Reshaping a minibinder against the 5-oxoprolinase subunit PxpB

Target, PxpB from Actinomycetota: MLLRRCGTDALLVEVDSIHEVAAVRAALAGIPEIDELVPAARTVLVVGGLTEARRALENIDLTAEHPSSTREVVIPTHYDGPDLQLVADTARITPERVIELHTGATYEVAFCGFAPGFGYLTGLPEELQQPRLDEPRTKVPAGSVGIAGEFTAAYPRATPGGWRLIGRTEITLFDPRADPPTLLAPGDTVRFEVAG

Starting minibinder, 79 residues: MEELLKEAVEISKKAFPDDKELARQFLESAVDGMNKGPDVPPGFNKFAKSVKIQVDYVKLMDVLMEIPDYNKALEKFDQ

Backbone model:
Amino acid sequence: MLLRRCGTDALLVEVDSIHEVAAVRAALAGIPEIDELVPAARTVLVVGGLTEARRALENIDLTAEHPSSTREVVIPTHYDGPDLQLVADTARITPERVIELHTGATYEVAFCGFAPGFGYLTGLPEELQQPRLDEPRTKVPAGSVGIAGEFTAAYPRATPGGWRLIGRTEITLFDPRADPPTLLAPGDTVRFEVAG
Amino acid sequence: MEELLKEAVEISKKAFPDDKELARQFLESAVDGMNKGPDVPPGFNKFAKSVKIQVDYVKLMDVLMEIPDYNKALEKFDQ
């Protein structure tokens, strides 16, 4: 773990994995002097409260289990994605079992990135972990639900991407009139359910 | 095509009307996101913080999606 000063009021914490990002975020989440925590794939930016943050980080156990958020978001999903059978074949299970495993897990928003409202979700069962497509799609439809590596996510809007698409949701992931405008925030718990 | 390139540049400049360098970095961040997709998890992105900037980012990405060679938007910005 490396600490780098960013200007006068921010500290960039660099770690080796997304799980360590979650540990750092969780360790700092309750410190009232901190104005903002901004996680990314291998970093957490700490704004304000740097003395308190450094003190908390001195004794951090990056391997420790941390409490889940009490906020839960449910994403209703139609499991009719073009790659559902490919995911099933790769995992050597049925499409019905893919759906069972995906909906049966509890996920955490590790960080938001790529596009407003796109949350990288951890907690994907090992059985469902997938490589990306050999050839990424030039246009993934808005609402697509995908899997790549250890992550699952829903696309807030049409973008390119190589994640394997298992379904789609009609839920709004980014609404500029909402406060906050993004449905998902780091630390939220997320579940998927079959839409009805 | 030329109208969509011009629109992308305009969104970027209007997002940061007093800082041409920052406007260019904003456009570059969106183009980089399009090239990488979600497949390469991003590092820290300073443009993700305010609702206004997030709205401008979505508008920018929507325009870039309609341009087959959206990398040319950076060349257009520099004209």
């Amino acid at each position: 773990m490396l600490l780098r000063r960013c200007g006068t009021d921010a500290l960039l914490v660099e770690v080796d994995s997304i799980h360590e990002v979650a540990a750092v975020r969780a360790a700092l989440a309750g410190i009232p002097e901190i104005d903002e925590l901004v996680p990314a794939a291998r970093t957490v930016l700490v704004v304000g409260g740097l003395t308190e943050a450094r003190r908390a980080l001195e004794n951090i156990d990056l391997t420790a289990e941390h409490p889940s958020s009490t906020r839960e978001v449910v994403i209703p999903t139609h499991y009719d994605g073009p790659d559902l059978q490919l995911v099933a074949d790769t995992a050597r299970i049925t499409p019905e079992r893919v759906i069972e495993l995906h909906t049966g897990a509890t996920y955490e928003v590790a960080f938001c990135g790529f596009a407003p409202g796109f949350g990288y979700l951890t907690g994907l069962p090992e059985e469902l972990q997938q490589p990306r497509l050999d050839e990424p799609r030039t246009k993934v439809p808005a609402g697509s639900v995908g899997i790549a590596g250890e992550f699952t996510a829903a696309y807030p809007r049409a973008t390119p991407g190589g994640w394997r698409l298992i379904g789609r949701t009609e839920i709004t992931l980014f609404d500029p009139r909402a406060d906050p405008p993004t449905l998902l925030a780091p630390g939220d718990t997320v579940r998927f359910e079959v839409a009805g | 095509m030329e109208e969509l390139l011009k629109e992308a540049v305009e969104i970027s400049k209007k997002a940061f009307p007093d800082d041409k360098e920052l406007a260019r970095q904003f456009l570059e961040s969106a183009v980089d996101g399009m090239n990488k997709g979600p497949d390469v998890p991003p590092g820290f992105n300073k443009f993700a913080k305010s609702v206004k900037i997030q709205v401008d980012y979505v508008k920018l990405m929507d325009v870039l999606m309609e341009i087959p060679d959206y990398n040319k938007a950076l060349e257009k910005f520099d004209q």

The site on PxpB was rich in aromatic residues and prolines. A binder loop set P38 among target F114, F118, Y120, Y155 and W163, with binder D39 beside target R132. The binder's third helix ran across target P116, F174 and T159, its D62 forming a salt bridge with target R157.

All complexes here were modeled, and all binding outcomes predicted rather than measured. Each mutant carried substitutions in the binder and was compared with the running best from which it was made, initially the starting design.

The first mutant was M34→L/D39→F. In the second helix, M34 had rested on target P160, while D39 in the loop had hydrogen-bonded to target R132 and W163. The mutant underperformed in silico. It could not be placed reliably on the target, though losing the aspartate's polar interactions was a plausible cost.

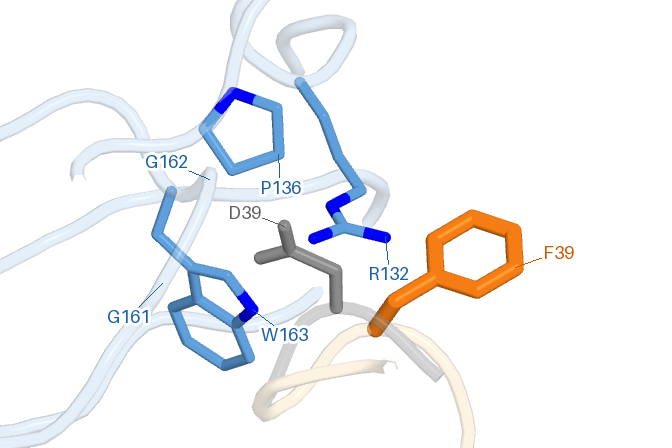
D39→F is shown with the old side chain gray, the new one orange, and target residues including R132 and W163 blue. In every panel, a dashed line is a polar contact in that particular model; only those that persist from model to model count as bonds in the text.

M34→R/D39→A changed the same neighbors of target P160, R132 and W163. This pair underperformed in silico by a wide margin, again without a dependable pose. A charge beside proline and a missing carboxylate could each have hurt.

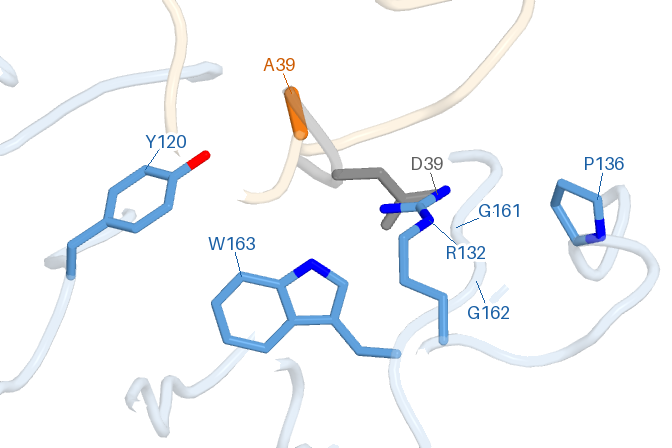
D39→A is shown near target Y120, R132 and W163.

In F44→Y/Y70→R, loop residue F44 had lain against target L45, and Y70 in the fourth helix had lacked a steady partner. The mutant outperformed the starting design in silico and became the running best. Y44 now lay along target G113, F114, A115 and P116, R70 grazed target P160, and binder M61 gained target A115. The ring's new seat seemed the likelier cause, although neither substitution was tested alone.

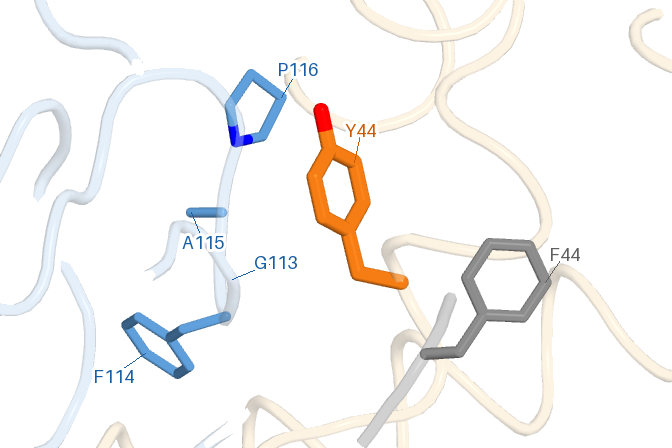
F44→Y is shown by target G113 to P116, with the old binder laid onto the new pose.

Next came P38→A/Y44→E/Q54→V. P38 had occupied the target's aromatic pocket, Y44 had covered target G113 to P116, and Q54 in the third helix had met target P116 and F174. In silico, the combination underperformed badly. No trustworthy complex emerged, but removing two rings probably sacrificed considerable packing.

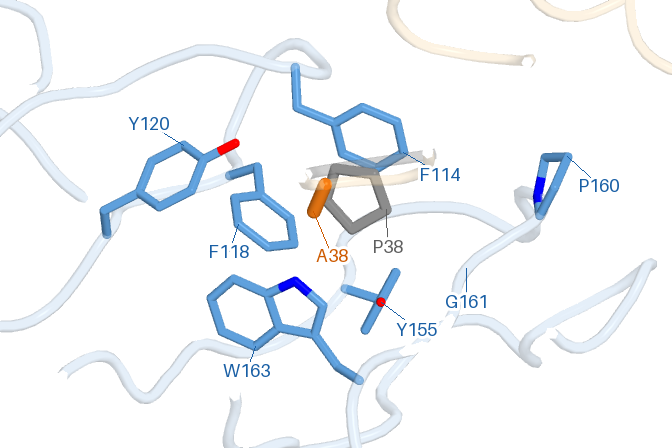
P38→A is shown among target F114, F118, Y120, Y155 and W163.

P42→D/Q54→M replaced a loop proline that had brushed target G113 and the glutamine against target P116 and F174. It outperformed the running best in silico, and both substitutions were carried forward. D42 lightly touched target A40 and F114, while M54 kept the glutamine's partners and added target P181. Flexible, nonpolar methionine may have suited that hydrophobic patch, though the aspartate could have contributed too.

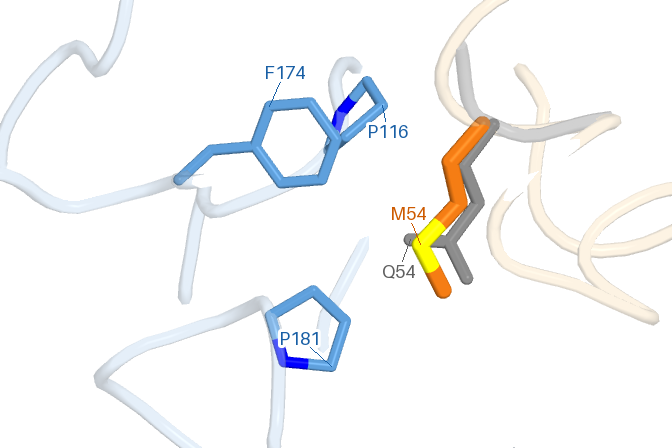
Q54→M is shown by target P116, F174 and P181, with the old binder laid onto the new pose.

V51→W/D56→L altered the third helix, where V51 had contacted target P176 and P181 and D56 had no lasting contact. The mutant underperformed in silico. W51 kept target P181 but traded P176 for D179, and binder Y57 picked up target P116. The large indole perhaps fitted the two prolines less well than valine.

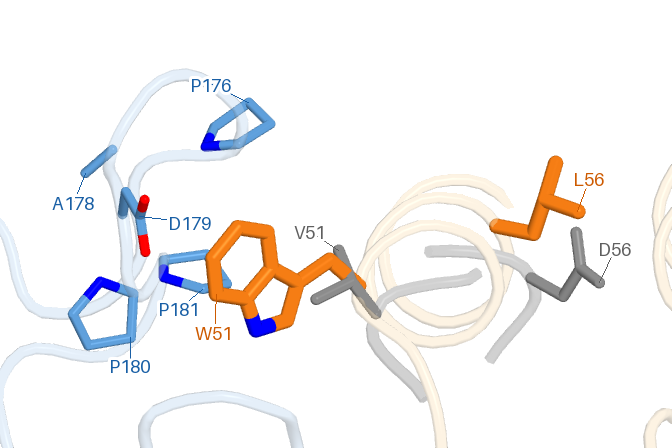
V51→W/D56→L is shown with target P176, D179 and P181.

In V40→N/K49→N/I53→V, only loop residue K49 had reached the target, skimming E36; V40 in the loop and I53 in the third helix had no regular partners. The result roughly matched the running best in silico and was not kept. N40 grazed target F114 and Y120, N49 still skimmed target E36, and V53 stayed clear, suggesting that these were peripheral changes.

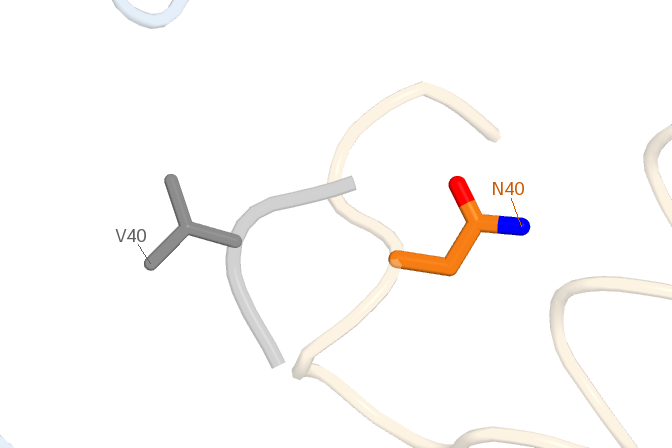
V40→N is shown with the old binder laid onto the new pose and no target residue close enough to draw.

Y44→L/K49→H exchanged the tyrosine on target G113 to P116 and the lysine near target E36. It greatly underperformed in silico. H49 settled against target V38, but L44 made only glancing contact with target T43, F114 and A115. Branched leucine probably could not replace a flat ring lying along the target loop.

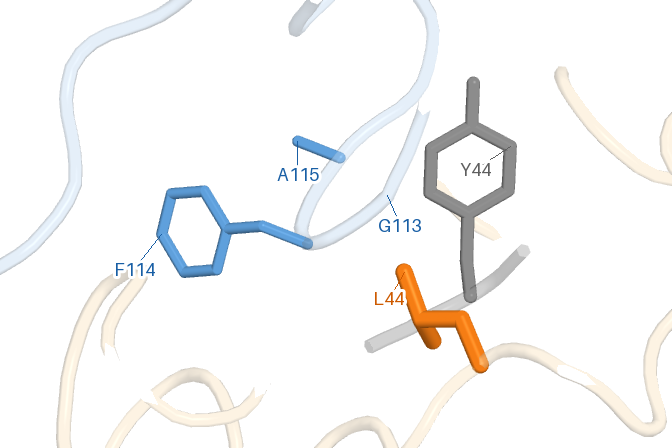
Y44→L is shown by target G113, F114 and A115, with the old binder laid onto the new pose.

Y44→Q/V55→N changed that tyrosine again, along with a third-helix valine resting on target P176. In silico, this mutant underperformed. Q44 moved against target L12 and hydrogen-bonded to target T43 and the backbone of target V38, while N55 stayed on P176. The backbone hydrogen bond to target Y120 passed from binder P38 to D39. The new polar bonds apparently did not repay the lost nonpolar packing.

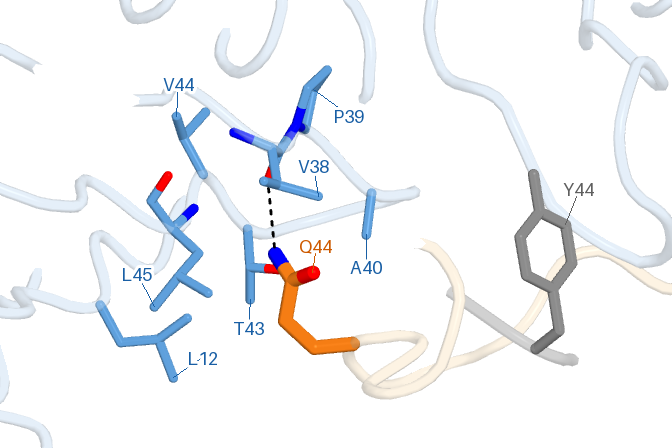
Y44→Q is shown by target L12, V38 and T43, with the old binder laid onto the new pose.

P38→V/R70→M replaced the proline in the aromatic pocket and the arginine grazing target P160. The pair underperformed severely in silico. Binder V38 kept the backbone hydrogen bond and most pocket contacts, packing against target Y120 instead of Y155, while M70 found no steady partner. Those shifts hardly explained so large a drop; proline's rigidity may have helped shape the loop.

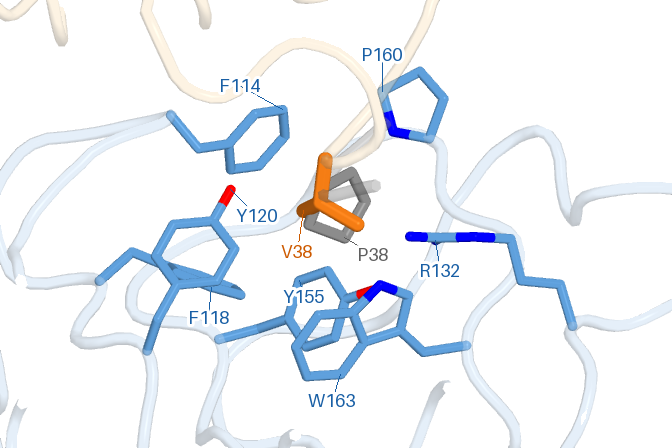
P38→V is shown among target F114, F118, Y120, Y155 and W163.

G33→V/M34→W enlarged two second-helix residues, of which G33 had brushed target F114 and M34 had leaned on target P160. By a large margin, the mutant underperformed in silico. V33 pressed on F114, W34 covered target T159 and P160, and binder P38 gained target G161, but binder M65 lost T159 and P160. The added bulk seemingly displaced existing packing.

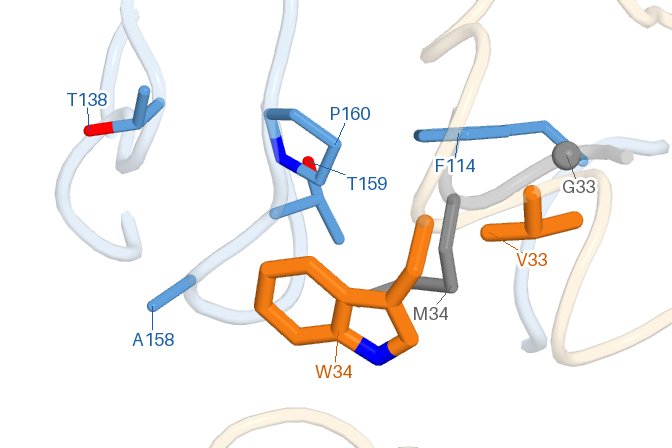
G33→V/M34→W is shown with target F114, T159 and P160.

In M65→W/R70→V, the third-helix methionine had contacted target K139, T159 and P160, with the arginine just reaching P160. This mutant underperformed in silico. W65 retained those partners and added target A158, binder Y57 gained target P116, and V70 had no stable contact. The contacts did not explain the decline.

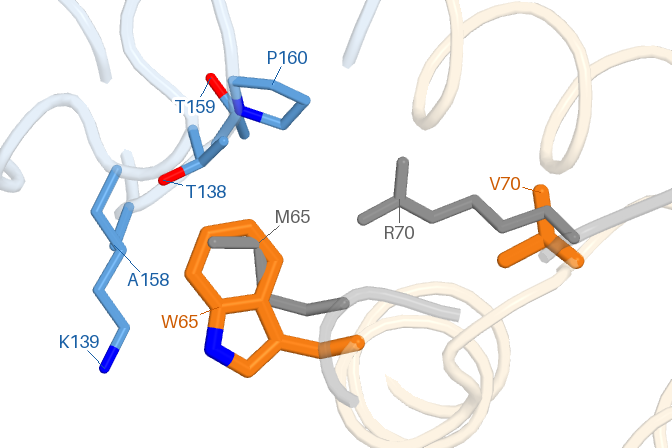
M65→W/R70→V is shown with target K139, A158, T159 and P160.

G37→F/Y57→H involved two light contacts: loop residue G37 with target F114, P160 and G161, and third-helix Y57 with target F114 and P116. It underperformed sharply in silico, and its placement was uncertain. There may have been no room for a ring where glycine approached the target, although the histidine's share was unknown.

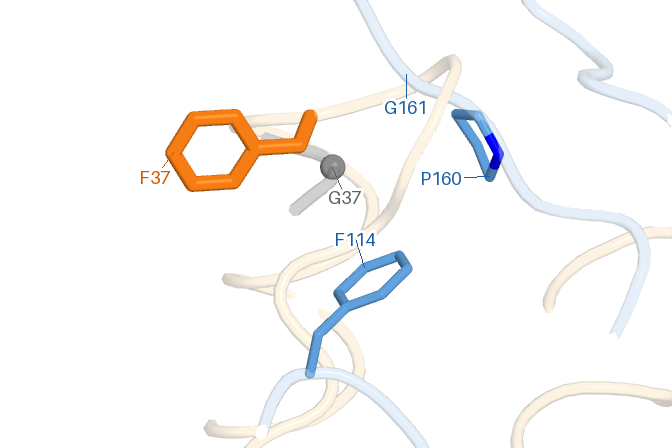
G37→F is shown by target F114, P160 and G161, with the mutant laid onto the earlier pose.

P38→I/D39→W replaced both the pocket proline and the aspartate, which in the running best formed a salt bridge with target R132. In silico, the mutant underperformed heavily. It gave no reliable pose, plausibly because the loop had lost a backbone constraint and a charge pair together.

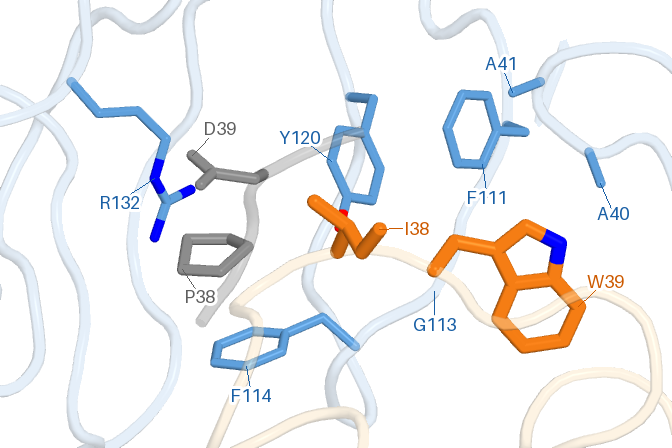
P38→I/D39→W is shown with target F111, F114, Y120 and R132.

D39→W/M54→Y changed that partner of target R132 and the methionine on target P116, F174 and P181. It strongly underperformed the running best in silico. Y54 kept the same neighbors, whereas W39 lay against R132 without a salt bridge. Loss of the charge pair was the likelier cause, though crowding by tyrosine remained possible.

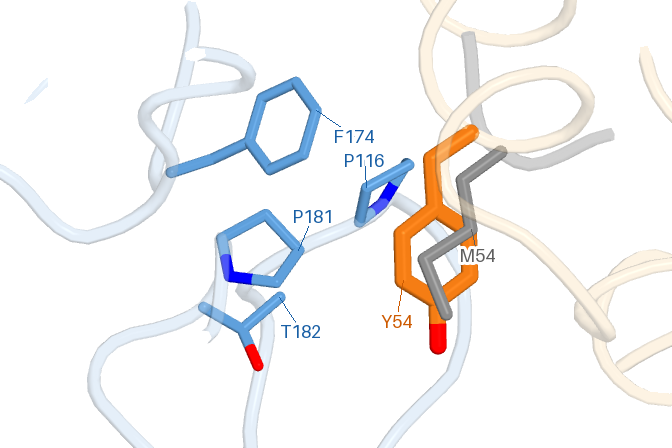
M54→Y is shown with target P116, F174, P181 and T182.

In L22→K/K49→Q/D56→L, K49 had skimmed target E36, while second-helix L22 and third-helix D56 had no persistent contacts. The mutant outperformed the running best in silico, and all three substitutions were kept. Q49 rested on target V38, while K22 and L56 stayed off the interface. Binder P41 and D42 both gained target A41, D42 hydrogen-bonding to its backbone, and binder M65 lost target P160. A better-seated loop may have helped, but no single substitution could be credited.

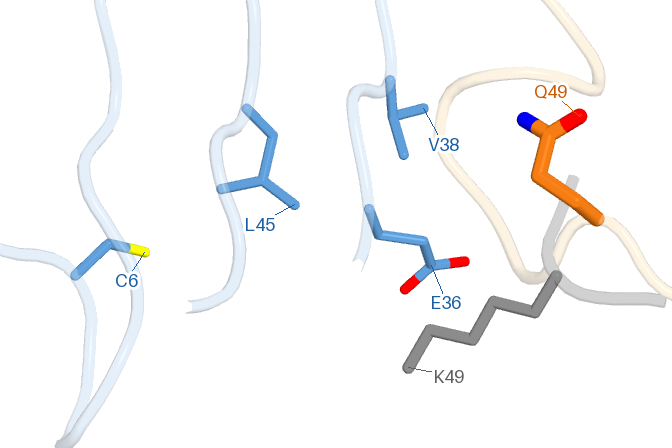
K49→Q is shown with target C6, E36, V38 and L45.

That mutant was the overall best. It carried L22→K/P42→D/F44→Y/K49→Q/Q54→M/D56→L/Y70→R, gave a confidently modeled interface, and far outperformed the starting design in silico.

Final minibinder: MEELLKEAVEISKKAFPDDKEKARQFLESAVDGMNKGPDVPDGYNKFAQSVKIMVLYVKLMDVLMEIPDRNKALEKFDQ

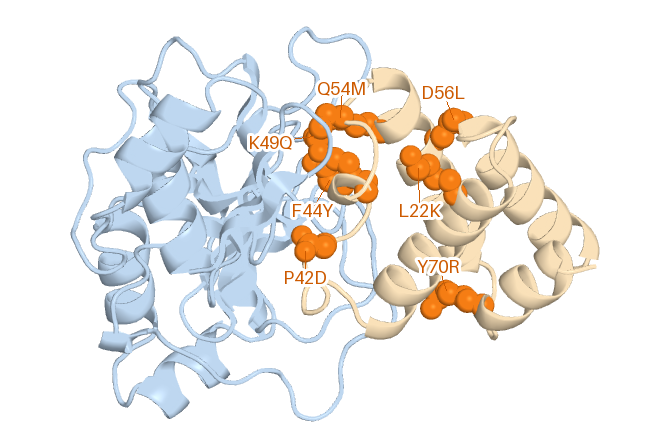
The whole final complex is shown with the target pale blue, the binder pale orange, and side chains that differ from the start as orange spheres.

Although substitutions were always tested in groups, the predictions favored a consistent binder loop: proline at 38 in the target's aromatic pocket, aspartate at 39 beside target R132 and W163, and tyrosine at 44 along target G113 to P116. In the best design, binder P41 and D42 also engaged target A41, and binder Q49 met target V38.

Along the third helix, the predictions favored moderately sized nonpolar side chains, with valines at 51 and 55 and methionine at 54 facing target P116, F174, P176 and P181, and methionine at 65 against target K139 and T159. Binder V58, M61 and the salt-bridging D62 also carried the interface but were never varied. The models disfavored mutants that added bulk at binder positions 33, 34, 37, 51 or 65, or gave up the proline at 38, the charge at 39 or the ring at 44, even when new contacts appeared.